The target is the PhnB protein from Pseudomonas.

Target sequence: MTQAIPNEYPGLIPYLSIRGAAQAMEFYRKAFGAEVAYRINGPEGRLGHAELRVGKACFMLADPCDANSHMAAAPEHSSAISLYLYVEDVDTCFAQALTAGAEQLMAPQDMFYGDRSGMLRDPYGFVWNLASHVEDVAPDELERRAAEMFTQPPPGTP

Starting binder sequence: GKKPKKIQTEDGTIILLPKPPNQFLLIFLKKGDKPFTEEEIEEPPEEILEIAKKYAKEFGGKKITMKPIKSTNPETLVELVDYN

Every structure and binding outcome here is a computational prediction, and none comes from an experiment.

## Gln8→Asn

What is the net effect on predicted binding when the starting binder, our first template, takes the swap Gln8→Asn? There is essentially none, and the template stays as it is.

In the binder's first strand, Gln8 only grazes the target's Asp91 and Arg116. Asparagine keeps the amide on a shorter side chain and makes no lasting contact, so there seems to be little to lose in this design.

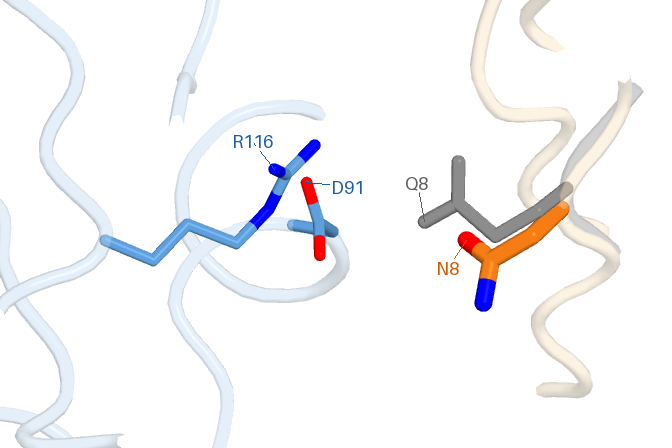
Gln8→Asn near the target's Asp91 and Arg116, with the old side chain gray, the new one orange and target residues blue. Here and below, any dashes link polar atoms that lie close in one sampled model; the text counts only contacts that most of the models share.

## Lys6→His + Asp33→Trp

Would you expect Lys6→His + Asp33→Trp to loosen the binder's hold? Yes, the predicted hold loosens greatly, and both swaps are dropped.

Lys6, in the first strand, forms salt bridges with the target's Asp89 and Asp91. The binder's loop residue Asp33 hydrogen-bonds to the target's Gln104 and Ala107 backbone, and rests against Met106. Histidine is short and mostly uncharged, while tryptophan is bulky and cannot accept hydrogen bonds as aspartate does. The variant has no reliable placement on the target, and either swap could be responsible.

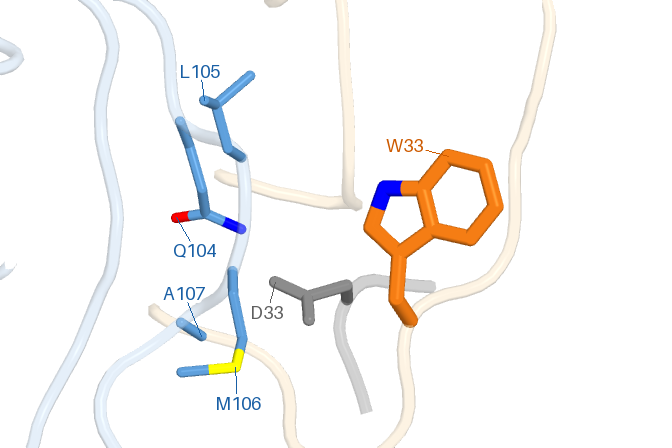
Asp33→Trp beside the target's Gln104, Leu105, Met106 and Ala107.

## Leu17→His

With Leu17→His, does the binder become less sticky? Yes, it is predicted to be far less sticky, so leucine stays.

Leu17, in the binder's second strand, lies against Gln96 on a target helix. With histidine, the binding arrangement becomes uncertain. A flat, polar ring is probably a poor substitute for leucine's branched hydrocarbon: even a polar target residue like glutamine has a carbon stem that can favor a nonpolar neighbor.

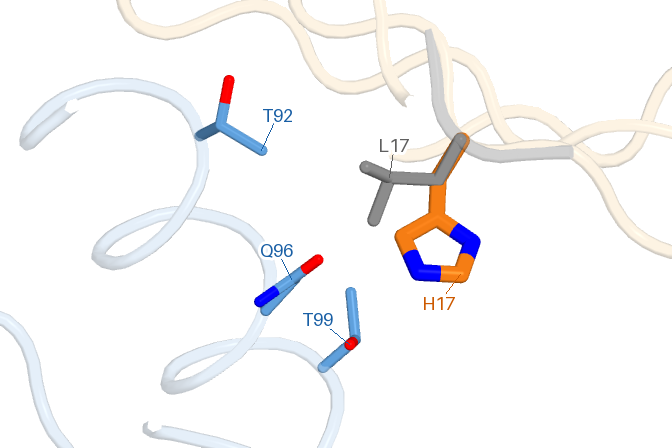
Leu17→His laid onto the earlier design's pose, near the target's Thr92, Gln96 and Thr99.

## Ile15→Met

How does Ile15→Met affect affinity? Computed affinity falls sharply, and the swap is set aside.

Also in the second strand, Ile15 nestles against Asp91, Thr92 and Ala95 of the target helix. Methionine is hydrophobic too, yet the variant finds no convincing way to dock. Isoleucine branches next to the backbone, which favors strands and makes a compact knob, so the longer, floppier methionine may lack the shape this spot needs.

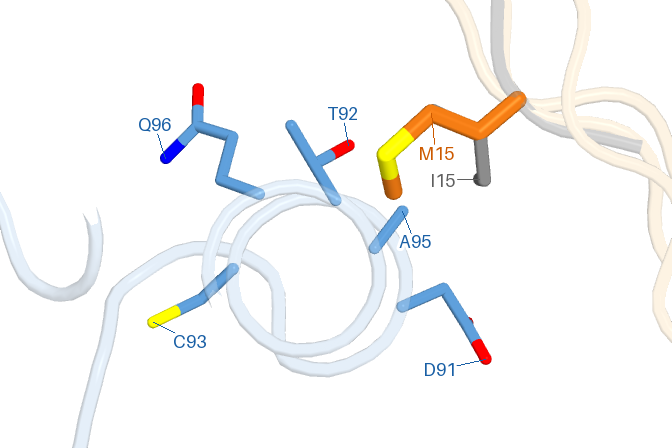
Ile15→Met laid onto the earlier design's pose, by the target's Asp91, Thr92, Ala95 and Gln96.

## Glu75→Asn

Is Glu75→Asn likely to strengthen binding? Yes, predicted binding improves, and this variant becomes the template.

The binder's Glu75 sits in a loop and just brushes the target's Gln104. Asn75 has no persistent contact, so the contacts do not explain the gain. Removing a negative charge near a surface bearing the target's Glu103 might help, but that is conjecture.

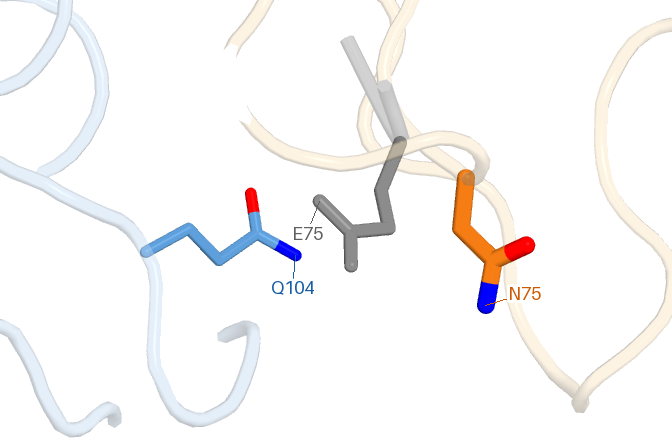
Glu75→Asn near the target's Gln104.

## Pro4→Val

What does Pro4→Val do to binding overall? It brings a large predicted loss, and the template keeps its proline.

Pro4, in a loop near the start of the binder, leans on the target's Thr92. Valine is similar in size and also nonpolar, but leaves the complex poorly defined. Proline's ring restrains the backbone, so it may both supply a contact and hold this segment in position.

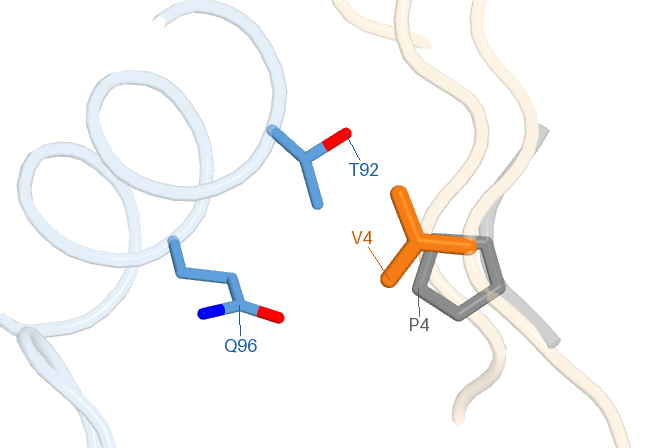
Pro4→Val laid onto the earlier design's pose, near the target's Thr92 and Gln96.

## Ile15→Val + Leu17→His

Should Ile15→Val + Leu17→His weaken the binder's grip? Yes, the modelled grip is far weaker, and neither swap is kept.

In this template, Ile15 meets the target's Asp91 and Ala95, while Leu17 meets Ala95 and Gln96. Valine keeps isoleucine's branching but loses a carbon, and histidine again brings a polar ring. No dependable docking emerges. Since His17 was already very damaging alone, this variant says little about valine.

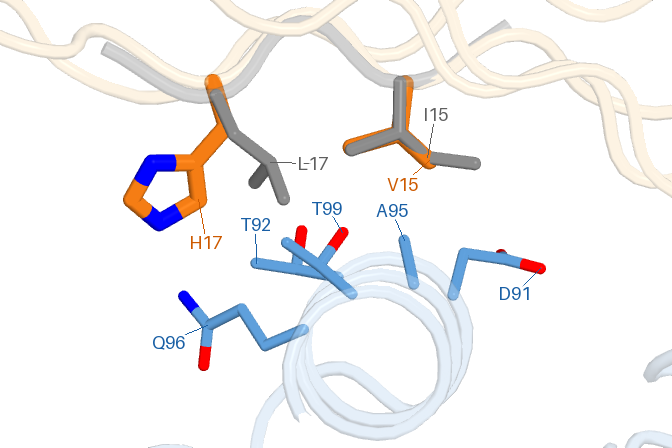
Ile15→Val + Leu17→His facing the target's Asp91, Thr92, Ala95, Gln96 and Thr99.

## Thr72→Arg + Thr76→Arg

Does Thr72→Arg + Thr76→Arg make the binder less sticky? Yes, much less so in the prediction, and both threonines remain.

The binder's loop residue Thr72 skims the target's Ala102, Glu103 and Gln104, while Thr76, in its fifth strand, hydrogen-bonds to Gln104. Positive charge might seem attractive near Glu103, but the variant has no settled position on the target. Long arginines may crowd this area or disrupt the hydrogen bond, though their separate effects are unknown.

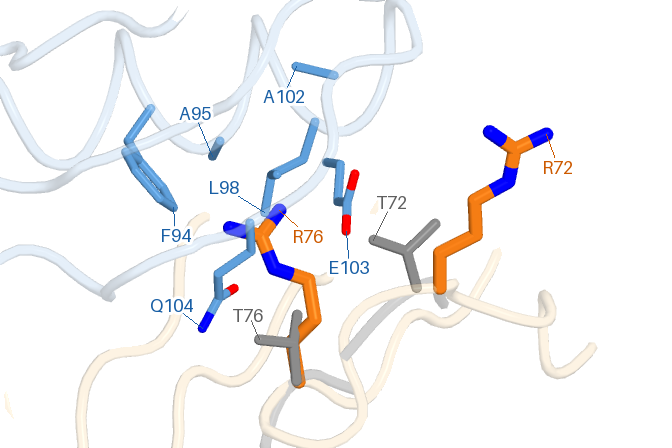
Thr72→Arg + Thr76→Arg laid onto the earlier design's pose, near the target's Leu98, Ala102, Glu103 and Gln104.

## Thr76→Val

What happens to affinity with Thr76→Val? Predicted affinity drops steeply, so the template is unchanged.

Valine has nearly threonine's shape, with a methyl group replacing the hydroxyl. It touches the target's Leu98 and Gln104 but cannot keep the side-chain hydrogen bond to Gln104. The binder's Asn73 gains a hydrogen bond to that residue's backbone, which evidently does not compensate. This close comparison suggests that the hydroxyl itself matters.

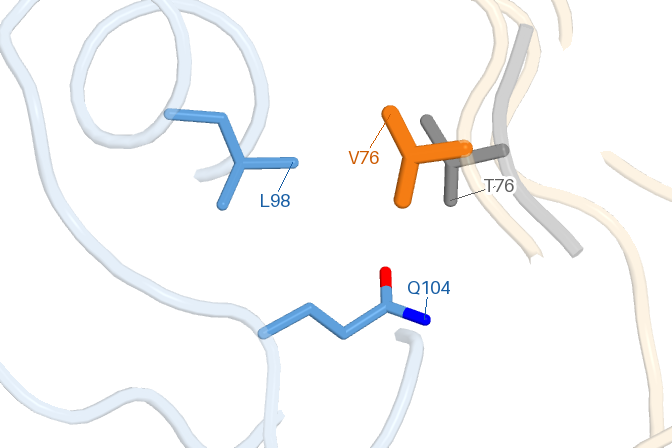
Thr76→Val beside the target's Leu98 and Gln104.

## Ile15→Glu

Is binding likely to be stronger with Ile15→Glu? No, it is predicted to be much weaker, and isoleucine stays.

Glutamate puts a negative charge where Ile15 covers the target's Asp91 and Ala95, and the binder's placement becomes doubtful. Besides losing isoleucine's compact nonpolar shape, the variant probably suffers repulsion from Asp91.

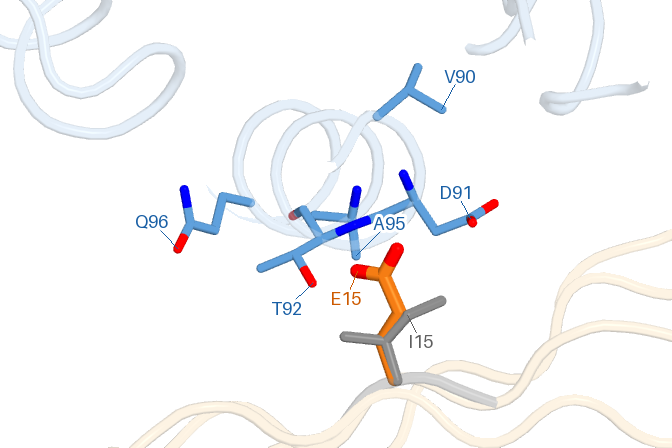
Ile15→Glu laid onto the earlier design's pose, by the target's Asp91, Thr92, Ala95 and Gln96.

## Leu25→Asn + Leu29→Met

What is the net effect of Leu25→Asn + Leu29→Met? It is a gain in predicted binding, and both swaps enter the template.

Both positions lie in the binder's third strand. Asn25 touches the target's Thr99 as leucine did, while Met29 keeps the contact with Phe94 and also reaches Asp91. Elsewhere, the binder's Thr72 now rests on the target's Glu103 and hydrogen-bonds to the Gln104 backbone. Methionine's reach may help, and asparagine may suit a polar neighbor, but neither swap can be credited alone.

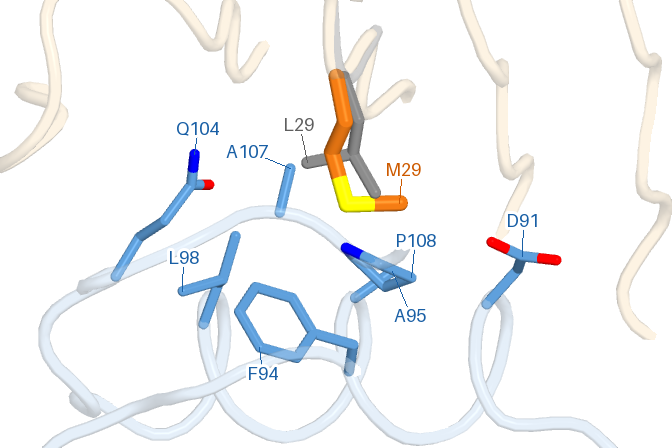
Leu29→Met with nearby target residues, including Asp91, Phe94, Ala95 and Leu98.

## Asn25→His + Asn73→Tyr

Would you expect a looser hold from Asn25→His + Asn73→Tyr? Yes, the computed hold is far looser, and both asparagines are retained.

The binder's Asn25 sits against the target's Thr99, and its loop residue Asn73 against Gln104. Each swap replaces a small amide with a larger ring, and the variant cannot be docked with confidence. Crowding is plausible at either site.

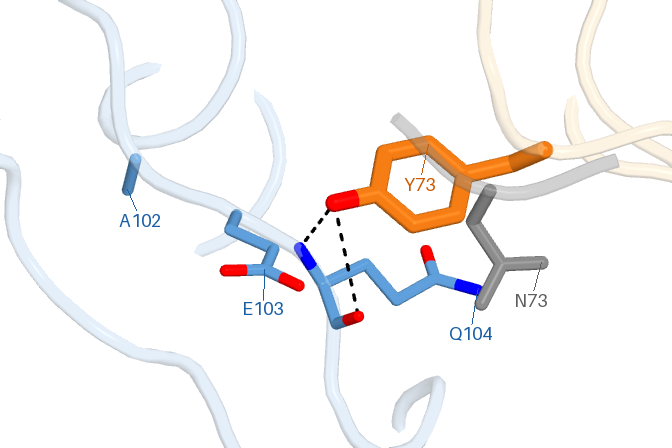
Asn73→Tyr near the target's Ala102, Glu103 and Gln104.

## Lys6→Ala

With Lys6→Ala, is the binder less sticky? Yes, predicted stickiness falls a long way, and lysine stays.

Alanine has neither the charge for salt bridges with the target's Asp89 and Asp91 nor lysine's long stem to lie against Asp91. No trustworthy binding arrangement remains. This lone swap suggests that Lys6 is an anchor, and its loss could have been enough to undermine the earlier variant containing His6.

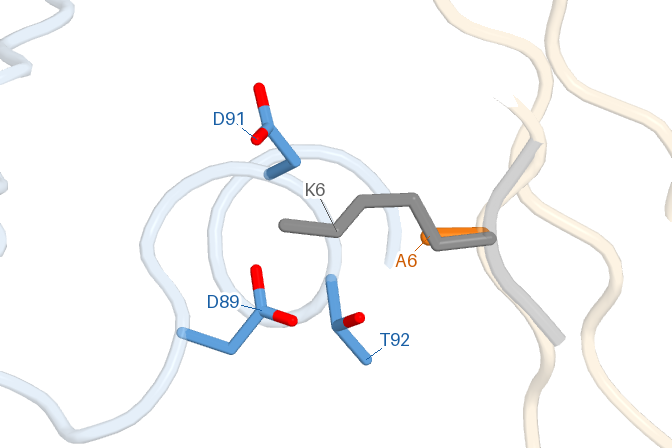
Lys6→Ala laid onto the earlier design's pose, near the target's Asp89, Asp91 and Thr92.

## Thr76→His

How does affinity respond to Thr76→His? Modelled affinity decreases greatly, and the swap is discarded.

Histidine can form hydrogen bonds, but here it loses the one to the target's Gln104 and makes no stable contact. The wider interface shifts too. The binder's Met29 gains contact with the target's Ala95 and Leu98, and its Lys30 backbone bonds to Gln104. Meanwhile, its Gln8 loses a hydrogen bond that this template makes to Asp91, and its Asn25 leaves Thr99. Together with the valine result, this suggests that position 76 needs both small size and a well-placed polar group.

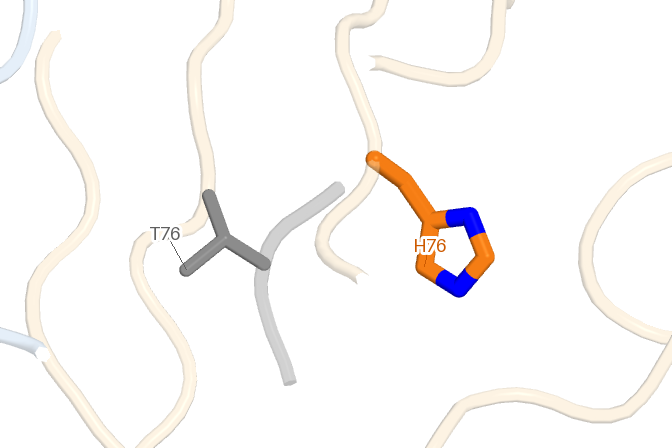
Thr76→His with the old binder laid onto the new pose, where no target residue is close enough to be drawn.

## Ile15→Thr

Is Ile15→Thr likely to improve binding? No, it is predicted to weaken it, and the template stands.

Threonine branches like isoleucine but is smaller and more polar. It keeps contact with the target's Ala95 and loses Asp91 and Thr92, although the binder's Met29 newly reaches the target's Ala107. The loss is milder than with methionine or glutamate in earlier templates, hinting that branching helps but isoleucine's full nonpolar bulk also counts.

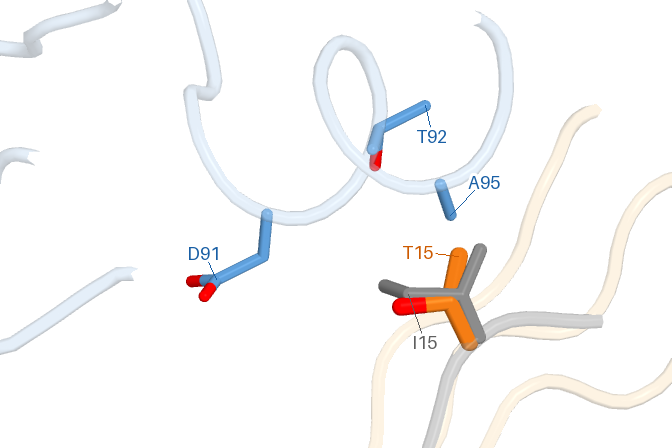
Ile15→Thr facing the target's Asp91, Thr92 and Ala95.

## Leu17→Phe + Asn73→Gly

On balance, what does Leu17→Phe + Asn73→Gly do to binding? It causes a large predicted loss, and neither swap goes forward.

Phe17 keeps leucine's contacts with the target's Ala95 and Gln96 and adds Thr92, while Gly73 gives up the contact with Gln104. The binder also loses Gln8's hydrogen bond to Asp91 and Thr72's contact with Glu103. The larger ring may displace the binder, or glycine may slacken its loop. Either way, a residue touching more of the target does not ensure a better design.

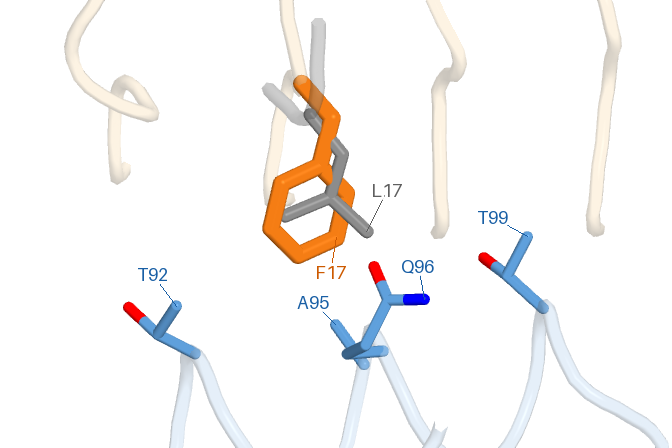
Leu17→Phe by the target's Thr92, Ala95, Gln96 and Thr99.

## Leu17→Met

Would Leu17→Met loosen the binder's hold? Yes, the predicted hold loosens, so leucine is kept.

Methionine touches the same target residues, Ala95 and Gln96, so the contacts alone do not explain the loss. Leucine's branched, less flexible side chain may simply fit the helix better, which would also agree with the histidine result.

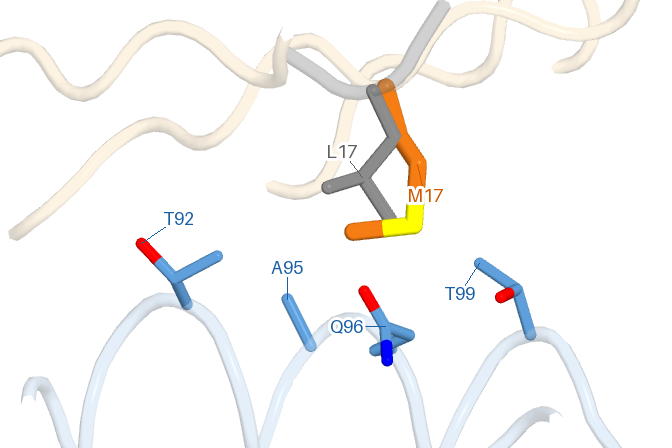
Leu17→Met by the target's Thr92, Ala95, Gln96 and Thr99.

## What the predictions favor

The best design carries Leu25→Asn + Leu29→Met + Glu75→Asn. It is predicted to bind far better than the starting binder, with a confidently modelled interface.

Final binder sequence: GKKPKKIQTEDGTIILLPKPPNQFNLIFMKKGDKPFTEEEIEEPPEEILEIAKKYAKEFGGKKITMKPIKSTNPNTLVELVDYN

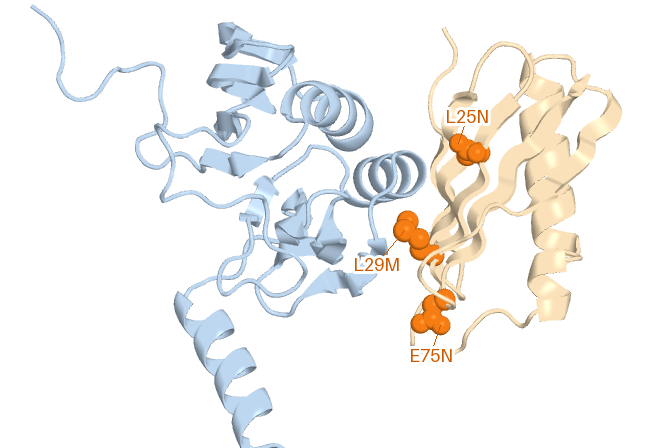
The whole final complex, with the target pale blue, the binder pale orange and side chains that differ from the start as orange spheres.

Along the target helix from Asp91 to Thr99, the predictions favor closely fitted nonpolar side chains: the binder's Pro4 against Thr92, Ile15 over Asp91, Thr92 and Ala95, and Leu17 against Ala95 and Gln96. Its Ile27, never varied, covers Ala95 and Thr99. Met29 against the target's Asp91 and Phe94, and Asn25 against Thr99, are favored as a pair.

Polar contacts flank this patch. The target's Asp89 and Asp91 favor a long, positive side chain at binder position 6, while the binder's Gln8 and Thr13 hydrogen-bond to Asp91 and Arg116, respectively. The target's Gln104 favors threonine's small hydroxyl-bearing side chain at position 76, with the binder's Thr72 and Asn73 alongside. Neutral asparagine is preferred to glutamate at binder position 75, for reasons that remain unclear.

The predictions argue against removing Lys6's charge or Thr76's hydroxyl, putting an acid at position 15, or placing a polar ring at position 17. Bulky replacements near the target's Gln104 also fare poorly, though most come paired with another swap. Even conservative nonpolar swaps at binder positions 4, 15 and 17 reduce predicted binding, so shape appears to matter here as much as hydrophobicity.